Fitting an antibody to a surface of charge and grease

How can one binding site satisfy carboxylates, which resist leaving water without a polar partner, alongside aromatic and aliphatic side chains, which favor burial? That is the problem posed by the MIP18 family-like domain-containing protein from Sulfurihydrogenibium. Every structure and outcome here comes from computation, and no binding has been measured.

The target: MVQKIYEIMKDIYDPEIPLNFVDLGLIKSITLNGNEVNIVMTLTSPECPLKDVIVQNIQNRILSEIENVEKVNIYFDFTKVWTASDISKEGREKLKKLGWNL

The starting antibody Fv: VH: QVKLVESGGGVVQPGRSLRLSCEASGFSVRDYSMHWVRQAPGKGLEWVAVIWRAADITYYADSVKGRFTISRDNSKNTVFMQMDSLRAEDTAVYYCHRGNHGLGIGFDYWGQGTLVTVSS VL: DIQMTQSPSTLSASVGDRVTITCRASQSISNYLAWYQQKAGKAPKLLIYKASNLYSGVPSRFSGSGSETDFTLTISSLQPDDVATYYCQQSYSSPRTFGQGTKVEIK

Here is the predicted structure of the unmutated complex.
């Protein structure tokens, strides 16, 4: 279940570069409480104007793709500031193959 | 109020360098992907380069790759483009733009641009 | 890179005519297409975003339609103020490529 949710998150991309939210290092934890999914995540900036759009997209994807989930809760944790070092090795390799300079 | 002001253009000979600046106000350049677009006299719009909003991750059009470098200074709220090994075909008005956060809004704010003329 | 092909290159019409401009993407871009108007000697202005949404301050005679690969900009009743070059642009991925432009003239 949790692993399947991570795979769904790997298919949700940044709107400007071809990196998913897992490769961006945005996902801190995914846990289950009965039929409810709890996701703790960050963003590249706490002032991101797209917070609500991001939340709804994640919720809609998980609810549509996993039958046993009734609710998806997204909690933002900005106690550690995101930096480019949080991008996964796999994410950096994907960008380089597509011609991006890191 | 969102505003973009391009500067640093001028007349130079082929093979020389120029540095363009884009001063932004009304938003922080660290929070938006920033782009350069150019338009040669009498020609269409050509996308040139991007620097991603969260890190110095960049991408360039093939026509400028290896010659142009986009950068920014968040403390000055300014985006730069270093243009080396300039060619006649680089003659254009250069515009900077902020990106959007995936809403598909396009480039909604345009400055006056800065003219680069490369001629012998 | 996603190529954007506009047609026609030049369009001549009378005031009051319905004008259509098409834009085709080399691959699906969902609805992430913008249209711009550029008058001679001026910077472009955004007209339409997300294929069909009218940007603030744009006259209602402008509209956009389409999805995936085929898109249309329509001017329902051409006015003298609409003489300009029109560009489409995909905002699906970088590089955010533009169409070649369509110049609209009055007969």
């Amino acid at each position: 279940m949790v692993q399947k949710i991570y795979e769904i998150m790997k298919d949700i991309y940044d709107p400007e570069i071809p990196l998913n939210f897992v490769d961006l290092g945005l996902i801190k934890s995914i846990t289950l409480n009965g039929n409810e999914v709890n996701i703790v995540m960050t963003l590249t900036s706490p002032e991101c104007p797209l917070k609500d759009v991001i939340v709804q997209n994640i919720q809609n994807r998980i609810l549509s793709e996993i039958e046993n989930v009734e609710k998806v809760n997204i909690y933002f944790d900005f106690t550690k500031v995101w930096t480019a070092s949080d991008i996964s090795k796999e994410g950096r390799e994907k960008l380089k193959k597509l011609g991006w300079n890191l | 109020q969102v505003k973009l002001v391009e500067s640093g253009g001028g007349v130079v000979q082929p093979g020389r360098s120029l540095r363009l600046s884009c001063e932004a106000s009304g938003f922080s350049v660290r929070d938006y992907s920033m782009h350069w677009v150019r338009q040669a006299p009498g020609k269409g719009l050509e996308w040139v380069a991007v620097i991603w909003r969260a890190a110095d991750i960049t991408y360039y059009a093939d026509s400028v790759k290896g010659r142009f470098t986009i950068s920014r200074d968040n403390s000055k709220n300014t985006v730069f483009m270093q243009m080396d090994s300039l060619r006649a075909e680089d003659t254009a008005v250069y515009y900077c733009h902020r990106g959007n956060h995936g809403l598909g809004i396009g480039f909604d704010y345009w400055g006056q641009g800065t003219l680069v003329t490369v001629s012998s | 890179d996603i190529q954007m092909t506009q047609s026609p290159s030049t369009l001549s019409a009378s005031v009051g005519d319905r004008v259509t401009i098409t834009c085709r993407a080399s691959q699906s871009i969902s609805n992430y297409l913008a249209w711009y108007q550029q008058k001679a000697g001026k910077a472009p202005k955004l007209l339409i975003y997300k294929a069909s949404n009218l940007y603030s301050g744009v006259p209602s005679r402008f509209s956009g339609s389409g999805s995936e690969t085929d898109f249309t900009l329509t001017i329902s009743s051409l006015q003298p103020d609409d003489v300009a070059t029109y560009y489409c642009q995909q905002s699906y991925s970088s590089p955010r490529t533009f169409g070649q432009g369509t110049k609209v003239e009055i007969k």

Numbering runs sequentially along each chain. Heavy-chain and light-chain residues belong to the antibody. Each variant is built on and compared with the current lead, initially the starting design.

Problem: What does heavy-chain Ser33Lys do?

Solution: Computed binding goes down sharply. The serine in CDR-H1 hydrogen-bonds to target Glu16 and rests against it, while the variant cannot be placed reliably. Lysine offers a complementary charge, but is probably too long for such close quarters.

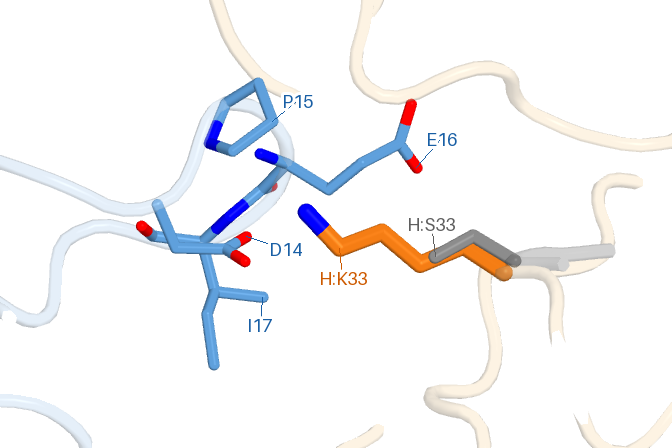
Heavy-chain Ser33Lys overlaid on the earlier pose near target Asp14 and Glu16, with the old side chain gray, the new one orange and target residues blue. Here and below, any dashes link polar atoms that lie close in one sampled model; the text goes by what most predictions agree on, which may be fewer bonds.

Problem: How do heavy-chain Trp52Tyr and Ala54Trp fare together?

Solution: Predicted affinity decreases. In CDR-H2, the original tryptophan hydrogen-bonds to target Asp14 and lies against Glu16, Ile17, Leu24, Thr44 and Trp82, while the alanine meets Thr44 and Trp82. No dependable pose emerges. Either shrinking the large ring or crowding its neighbor could be responsible.

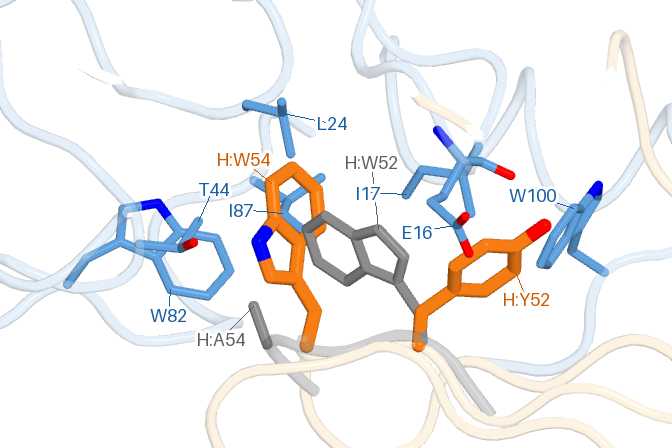
Heavy-chain Trp52Tyr and Ala54Trp overlaid on the earlier pose, among target Ile17, Leu24, Thr44 and Trp82.

Problem: What follows from heavy-chain Asp31Asn with Arg53Tyr?

Solution: This is expected to be a stronger binder, and it becomes the current lead. Position 53 trades a salt bridge with target Asp14 for hydrogen bonds to Asp14 and Thr44, plus packing against Glu16. Position 31 goes from grazing target Ser45 to grazing Glu47. Shedding a negative charge near this acidic surface may help, though the mutations' contributions cannot be separated.

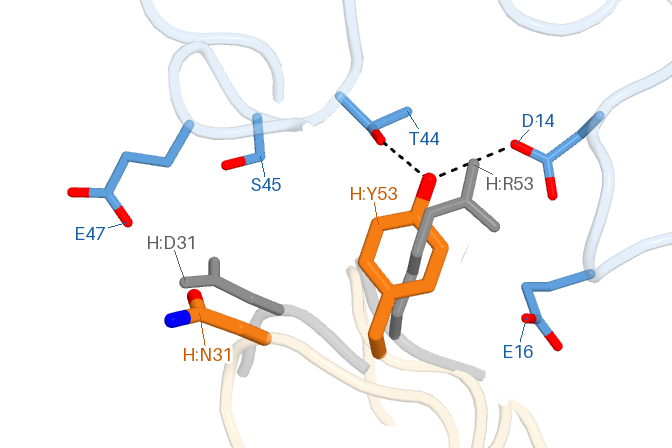
Heavy-chain Asp31Asn and Arg53Tyr with target Asp14, Glu16, Thr44, Ser45 and Glu47.

Problem: What about heavy-chain Ala54Lys and Tyr59Ser?

Solution: Predicted affinity decreases steeply, and the binding geometry becomes uncertain. The tyrosine, further along CDR-H2, covers target Gly99 and Trp100, a job for which serine is probably too small. Lysine may also crowd target Thr44 and Trp82.

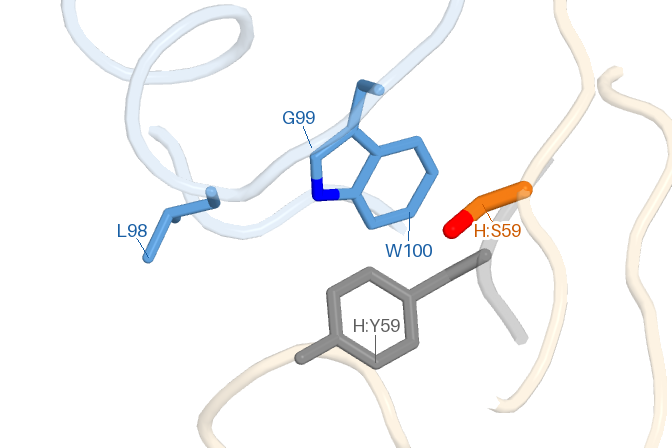
Heavy-chain Tyr59Ser beside target Leu98, Gly99 and Trp100.

Problem: Where do heavy-chain Ala54Ser and Thr58Leu take us?

Solution: Computed binding goes far down, with no trustworthy pose. The threonine pairs backbone to backbone with target Asn101. Leucine retains those backbone atoms but might alter the strand's shape, while serine adds a hydroxyl beside target Trp82. Either could explain the loss.

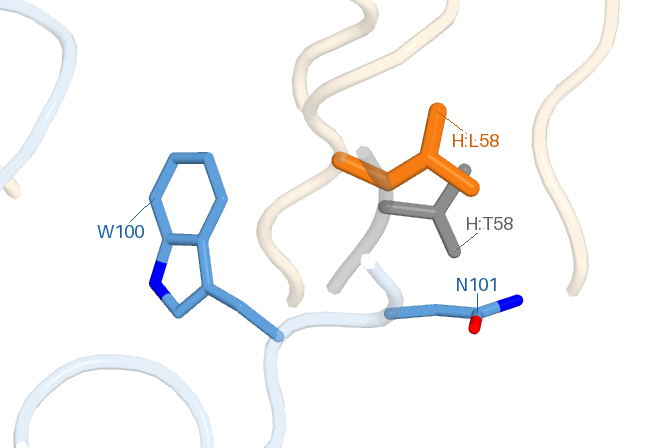
Heavy-chain Thr58Leu near target Trp100 and Asn101.

Problem: What happens with heavy-chain Ala54Gly and Tyr59Leu?

Solution: Predicted affinity increases, so both mutations join the current lead. Leucine maintains the packing against target Gly99 and Trp100, while glycine only brushes Thr44 and Trp82. Heavy-chain Ala55 now meets target Trp82, heavy-chain Arg30 forms a salt bridge with target Glu47, and heavy-chain His101 settles against target Glu16. Glycine may let the loop reseat, but neither mutation is tested alone.

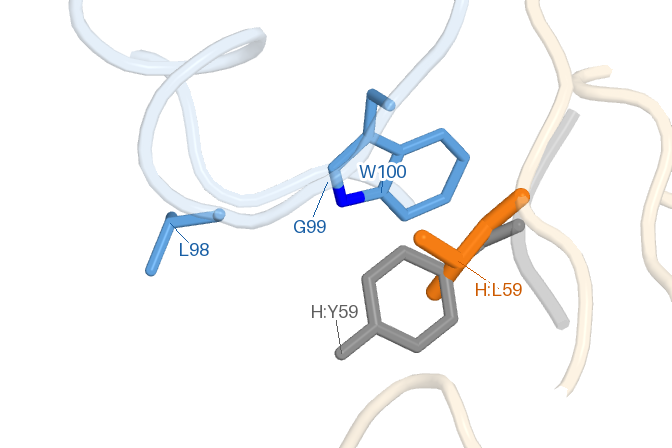
Heavy-chain Tyr59Leu beside target Leu98, Gly99 and Trp100.

Problem: How does heavy-chain Tyr53Lys with Leu59Met compare?

Solution: It is expected to be a much weaker binder. Lysine replaces the tyrosine's hydrogen bond and packing with salt bridges to target Asp14 and Glu16, and methionine still covers Gly99 and Trp100. However, heavy-chain Trp52 loses its hydrogen bond to target Asp14, heavy-chain Arg30 releases target Glu47, and heavy-chain Ile57 leaves target Ile17. The new charge pairs apparently cannot offset these losses.

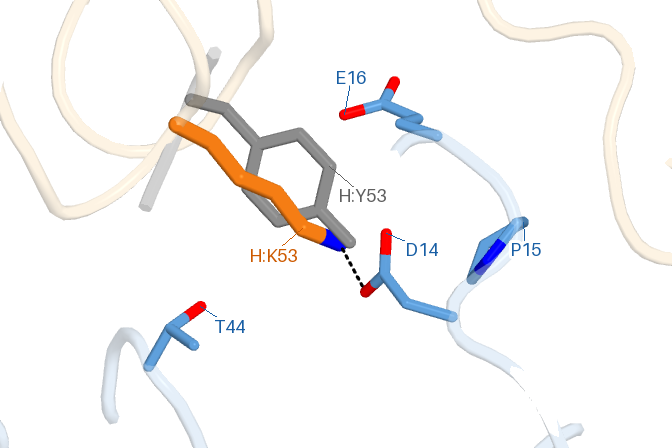
Heavy-chain Tyr53Lys with target Asp14, Pro15, Glu16 and Thr44.

Problem: And heavy-chain Tyr53Trp with Asp56Ser?

Solution: Computed binding goes down markedly. Tryptophan keeps the hydrogen bond to target Asp14 and reaches Thr44 and Cys48, while position 56 remains at the fringe of Asn101. Heavy-chain His35 gains a hydrogen bond to target Glu16 as heavy-chain His101 loses its packing there. These contacts leave so large a drop unexplained.

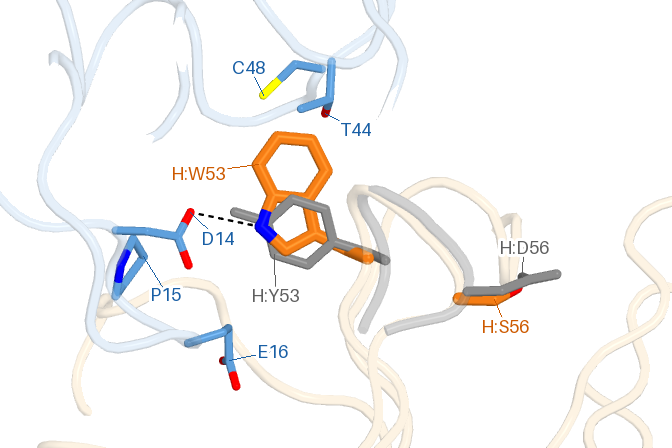
Heavy-chain Tyr53Trp and Asp56Ser, with target Asp14, Glu16, Thr44 and Cys48.

Problem: What comes of heavy-chain Ile57Val and Gly99Leu?

Solution: Predicted affinity decreases greatly. The shorter valine retains target Trp100 and Leu102 but no longer reaches Ile17. The new leucine in CDR-H3, like the glycine, scarcely meets target Glu16. The antibody shifts, and heavy-chain His101 loses a backbone hydrogen bond to that glutamate. Lost reach and added bulk are both plausible causes.

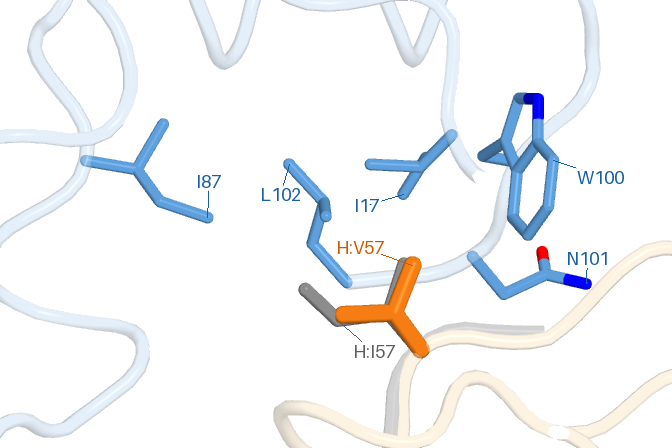
Heavy-chain Ile57Val among target Ile17, Trp100 and Leu102.

Problem: What is the effect of light-chain Ser94Leu?

Solution: The variant is expected to be a far weaker binder. This CDR-L3 serine sits against target Trp100, and with leucine no convincing pose is found. A greasy side chain normally suits an indole ring, so space may be the limitation.

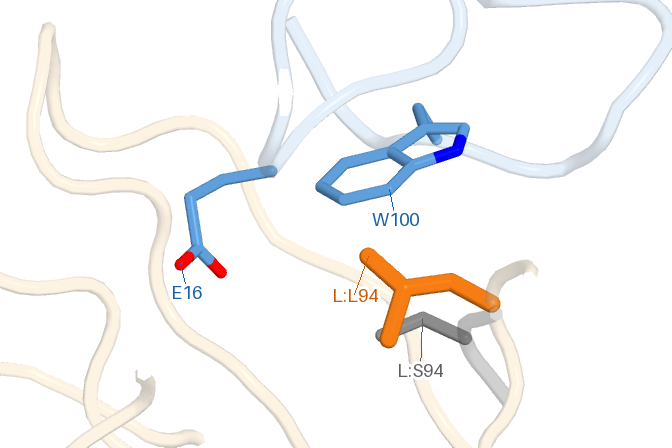
Light-chain Ser94Leu near target Glu16 and Trp100.

Problem: How does light-chain Ser94Arg behave?

Solution: Computed binding goes down heavily. Arginine preserves the contact with target Trp100, packs against Glu16 and hydrogen-bonds to its backbone, but heavy-chain His101 loses its own packing on that glutamate. With both larger replacements faring poorly, this position seems to favor a small residue.

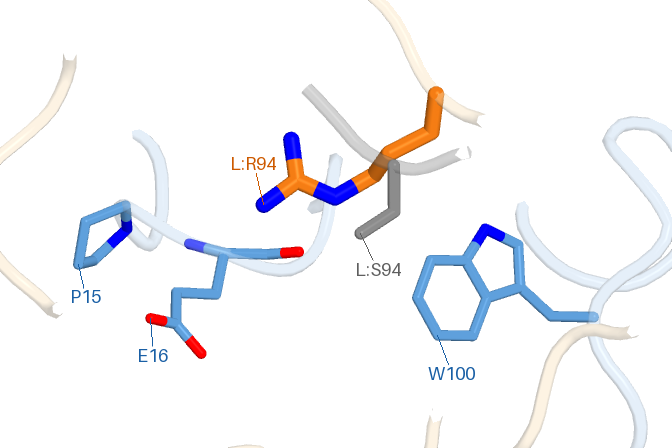
Light-chain Ser94Arg with target Pro15, Glu16 and Trp100.

Problem: What do heavy-chain Thr58Gln and Leu59Asn bring?

Solution: Predicted affinity decreases severely, leaving no credible pose. The original pair holds the backbone of target Asn101 and covers Gly99 and Trp100. Asparagine resembles leucine in size, but its amide is probably a poor partner for that nonpolar patch. The glutamine may contribute too.

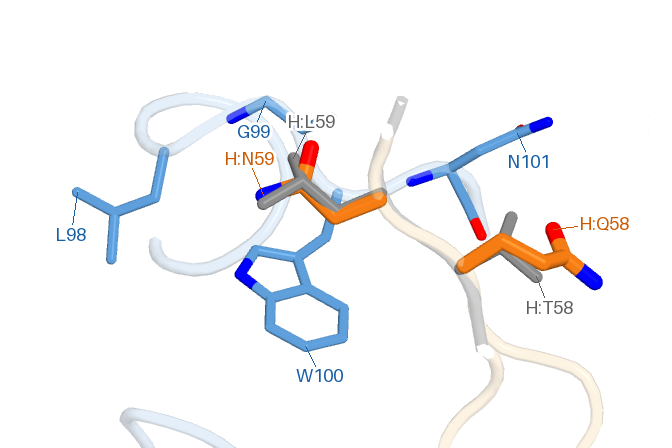
Heavy-chain Thr58Gln and Leu59Asn along target Gly99, Trp100 and Asn101.

Problem: What does heavy-chain Gly54Val do on its own?

Solution: Computed binding goes down a long way. Valine packs against target Thr44 and Trp82, which glycine hardly reaches. Yet heavy-chain Trp52 loses both its hydrogen bond and its packing with target Asp14, and heavy-chain Arg30 loses target Glu47. The branched side chain seems to pry more valuable contacts apart.

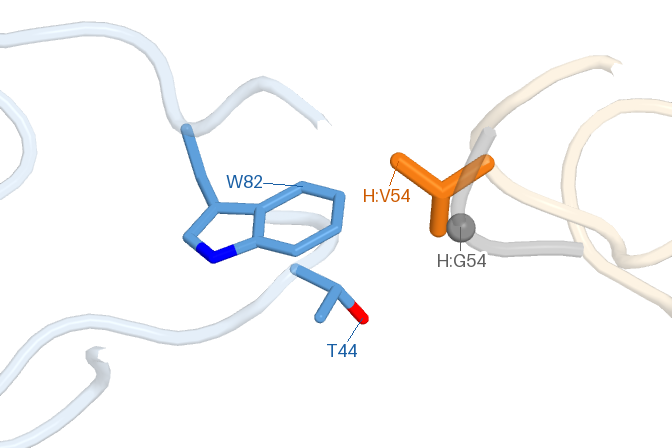
Heavy-chain Gly54Val beside target Thr44 and Trp82.

Problem: How do heavy-chain Ile57Tyr and His101Tyr perform?

Solution: We expect a much weaker binder, and its placement is unresolved. The isoleucine nestles among target Ile17, Trp100 and Leu102. The CDR-H3 histidine touches target Pro15, Glu16, Pro49 and Leu50, with a backbone hydrogen bond to Glu16. Tyrosine could overfill either site.

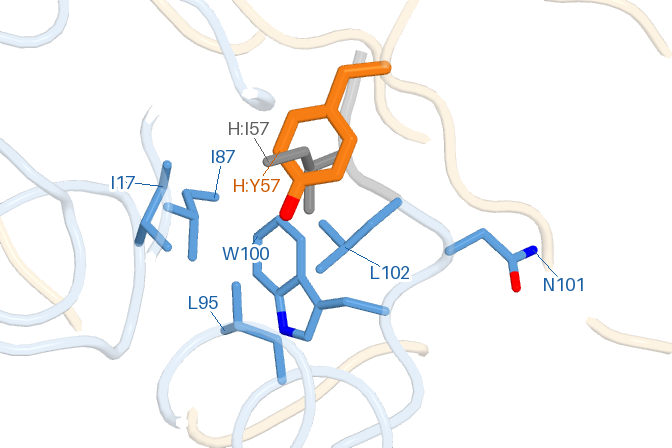
Heavy-chain Ile57Tyr among target Ile17, Leu95, Trp100 and Leu102.

Problem: What results from heavy-chain Tyr53Arg?

Solution: Predicted affinity increases, making this the current lead. The restored arginine replaces tyrosine's contacts with salt bridges to target Asp14 and Glu16, and packs against Cys48 and Leu50. Heavy-chain Asn31 gains a hydrogen bond to target Ser45, although heavy-chain Arg30 lets go of target Glu47 and heavy-chain His101 of target Glu16.

The lysine variant forms the same salt bridges, so charge alone seems insufficient. Arginine's broad, flat guanidinium may fit better, though that variant also carries another mutation. In the starting design this arginine pairs only with Asp14, suggesting that its surroundings matter.

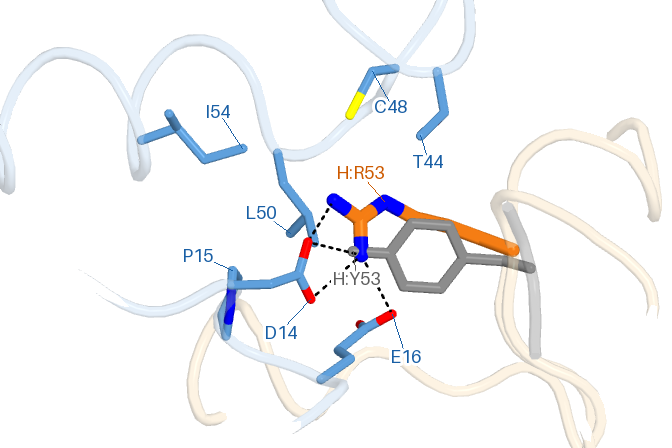
Heavy-chain Tyr53Arg with target Asp14, Glu16, Cys48 and Leu50.

Problem: What about heavy-chain Tyr32Phe with Ile57Leu?

Solution: Computed binding goes down. Phenylalanine preserves the CDR-H1 ring contact with target Pro49. Leucine, however, meets target Leu102 in place of isoleucine's Ile17, Leu95 and Trp100, making it the likelier cause.

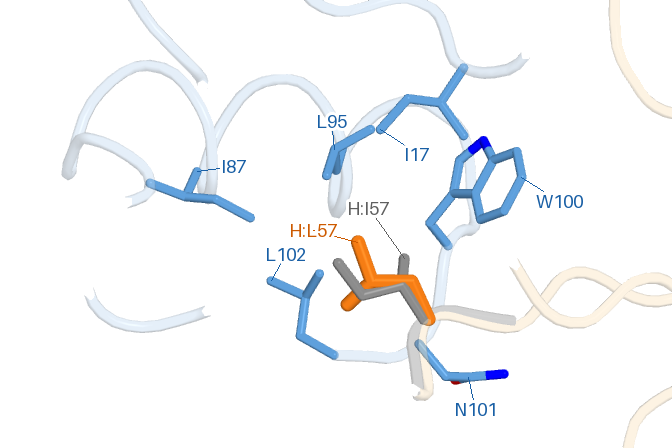
Heavy-chain Ile57Leu among target Ile17, Leu95, Trp100 and Leu102.

Problem: And heavy-chain Ile57Leu alone?

Solution: Predicted affinity decreases sharply. Leucine touches target Ile17 and Leu102 but misses Leu95 and Trp100. The two side chains are isomers, so the position of the branch appears to matter. The contacts do not explain why the loss is milder with heavy-chain Phe32.

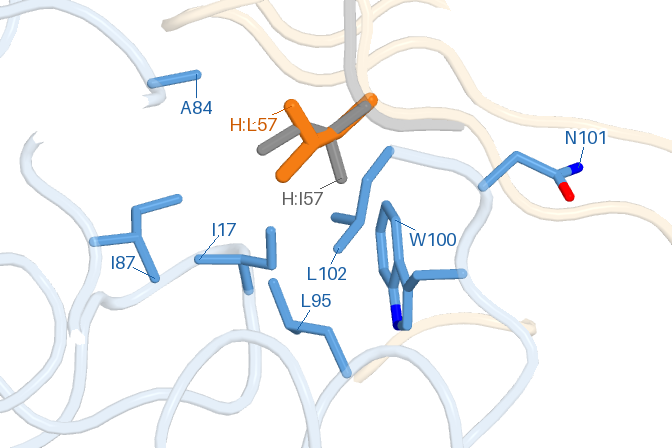
Heavy-chain Ile57Leu with target Ile17, Ala84, Leu95, Trp100 and Leu102.

Problem: How does heavy-chain Thr58Gln with Leu59Met fare?

Solution: It is expected to be a weaker binder. Glutamine keeps the backbone pairing with target Asn101 and adds a hydrogen bond to it, and methionine still covers Gly99 and Trp100. Heavy-chain Trp52 loses its packing against target Glu16, which, with the cost of ordering flexible side chains, may outweigh the gain.

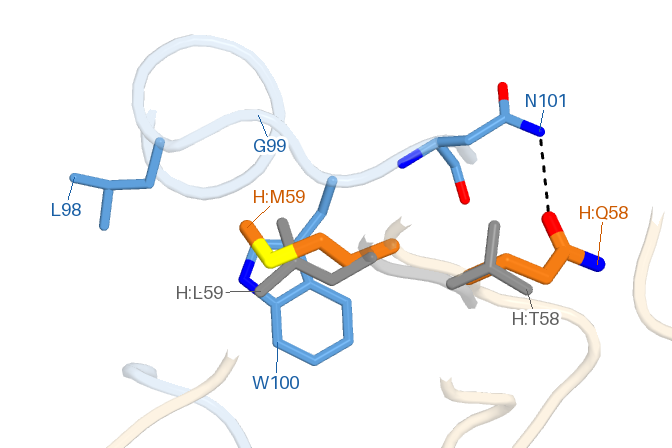
Heavy-chain Thr58Gln and Leu59Met along target Gly99, Trp100 and Asn101.

The best design overall carries heavy-chain Asp31Asn, Ala54Gly and Tyr59Leu, with position 53 back at arginine. Its interface is confidently modelled, and it is expected to be a far stronger binder than the starting design.

Its sequence: VH: QVKLVESGGGVVQPGRSLRLSCEASGFSVRNYSMHWVRQAPGKGLEWVAVIWRGADITLYADSVKGRFTISRDNSKNTVFMQMDSLRAEDTAVYYCHRGNHGLGIGFDYWGQGTLVTVSS VL: DIQMTQSPSTLSASVGDRVTITCRASQSISNYLAWYQQKAGKAPKLLIYKASNLYSGVPSRFSGSGSETDFTLTISSLQPDDVATYYCQQSYSSPRTFGQGTKVEIK

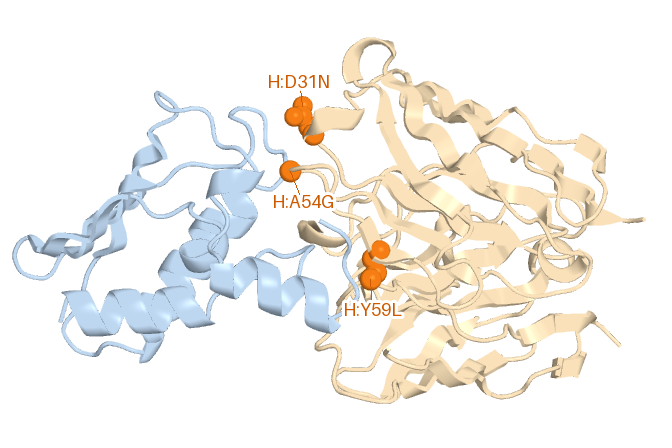
The final complex, with the target pale blue, the antibody pale orange and side chains that differ from the start as orange spheres.

What, then, does this target want? At its Asp14 and Glu16, the predictions favor well-fitted hydrogen-bond donors: small heavy-chain Ser33, broad Trp52 and positively charged Arg53. Neutral heavy-chain Asn31 suits the edge at target Ser45 and Glu47, while heavy-chain Tyr32 and Leu103 cover target Pro49 and Leu50. Around target Trp100, the predictions favor heavy-chain Ile57 for its shape, nonpolar heavy-chain Leu59 and small light-chain Ser94, with heavy-chain Thr58 pairing its backbone with target Asn101.

They disfavor bulk at heavy-chain 33 and 54, where serine and glycine fare best, and at light-chain 94. They also disfavor reshaping heavy-chain Ile57 and, less certainly, small polar residues at heavy-chain 59. A new contact appears worthwhile only when it leaves heavy-chain Trp52 seated against the target.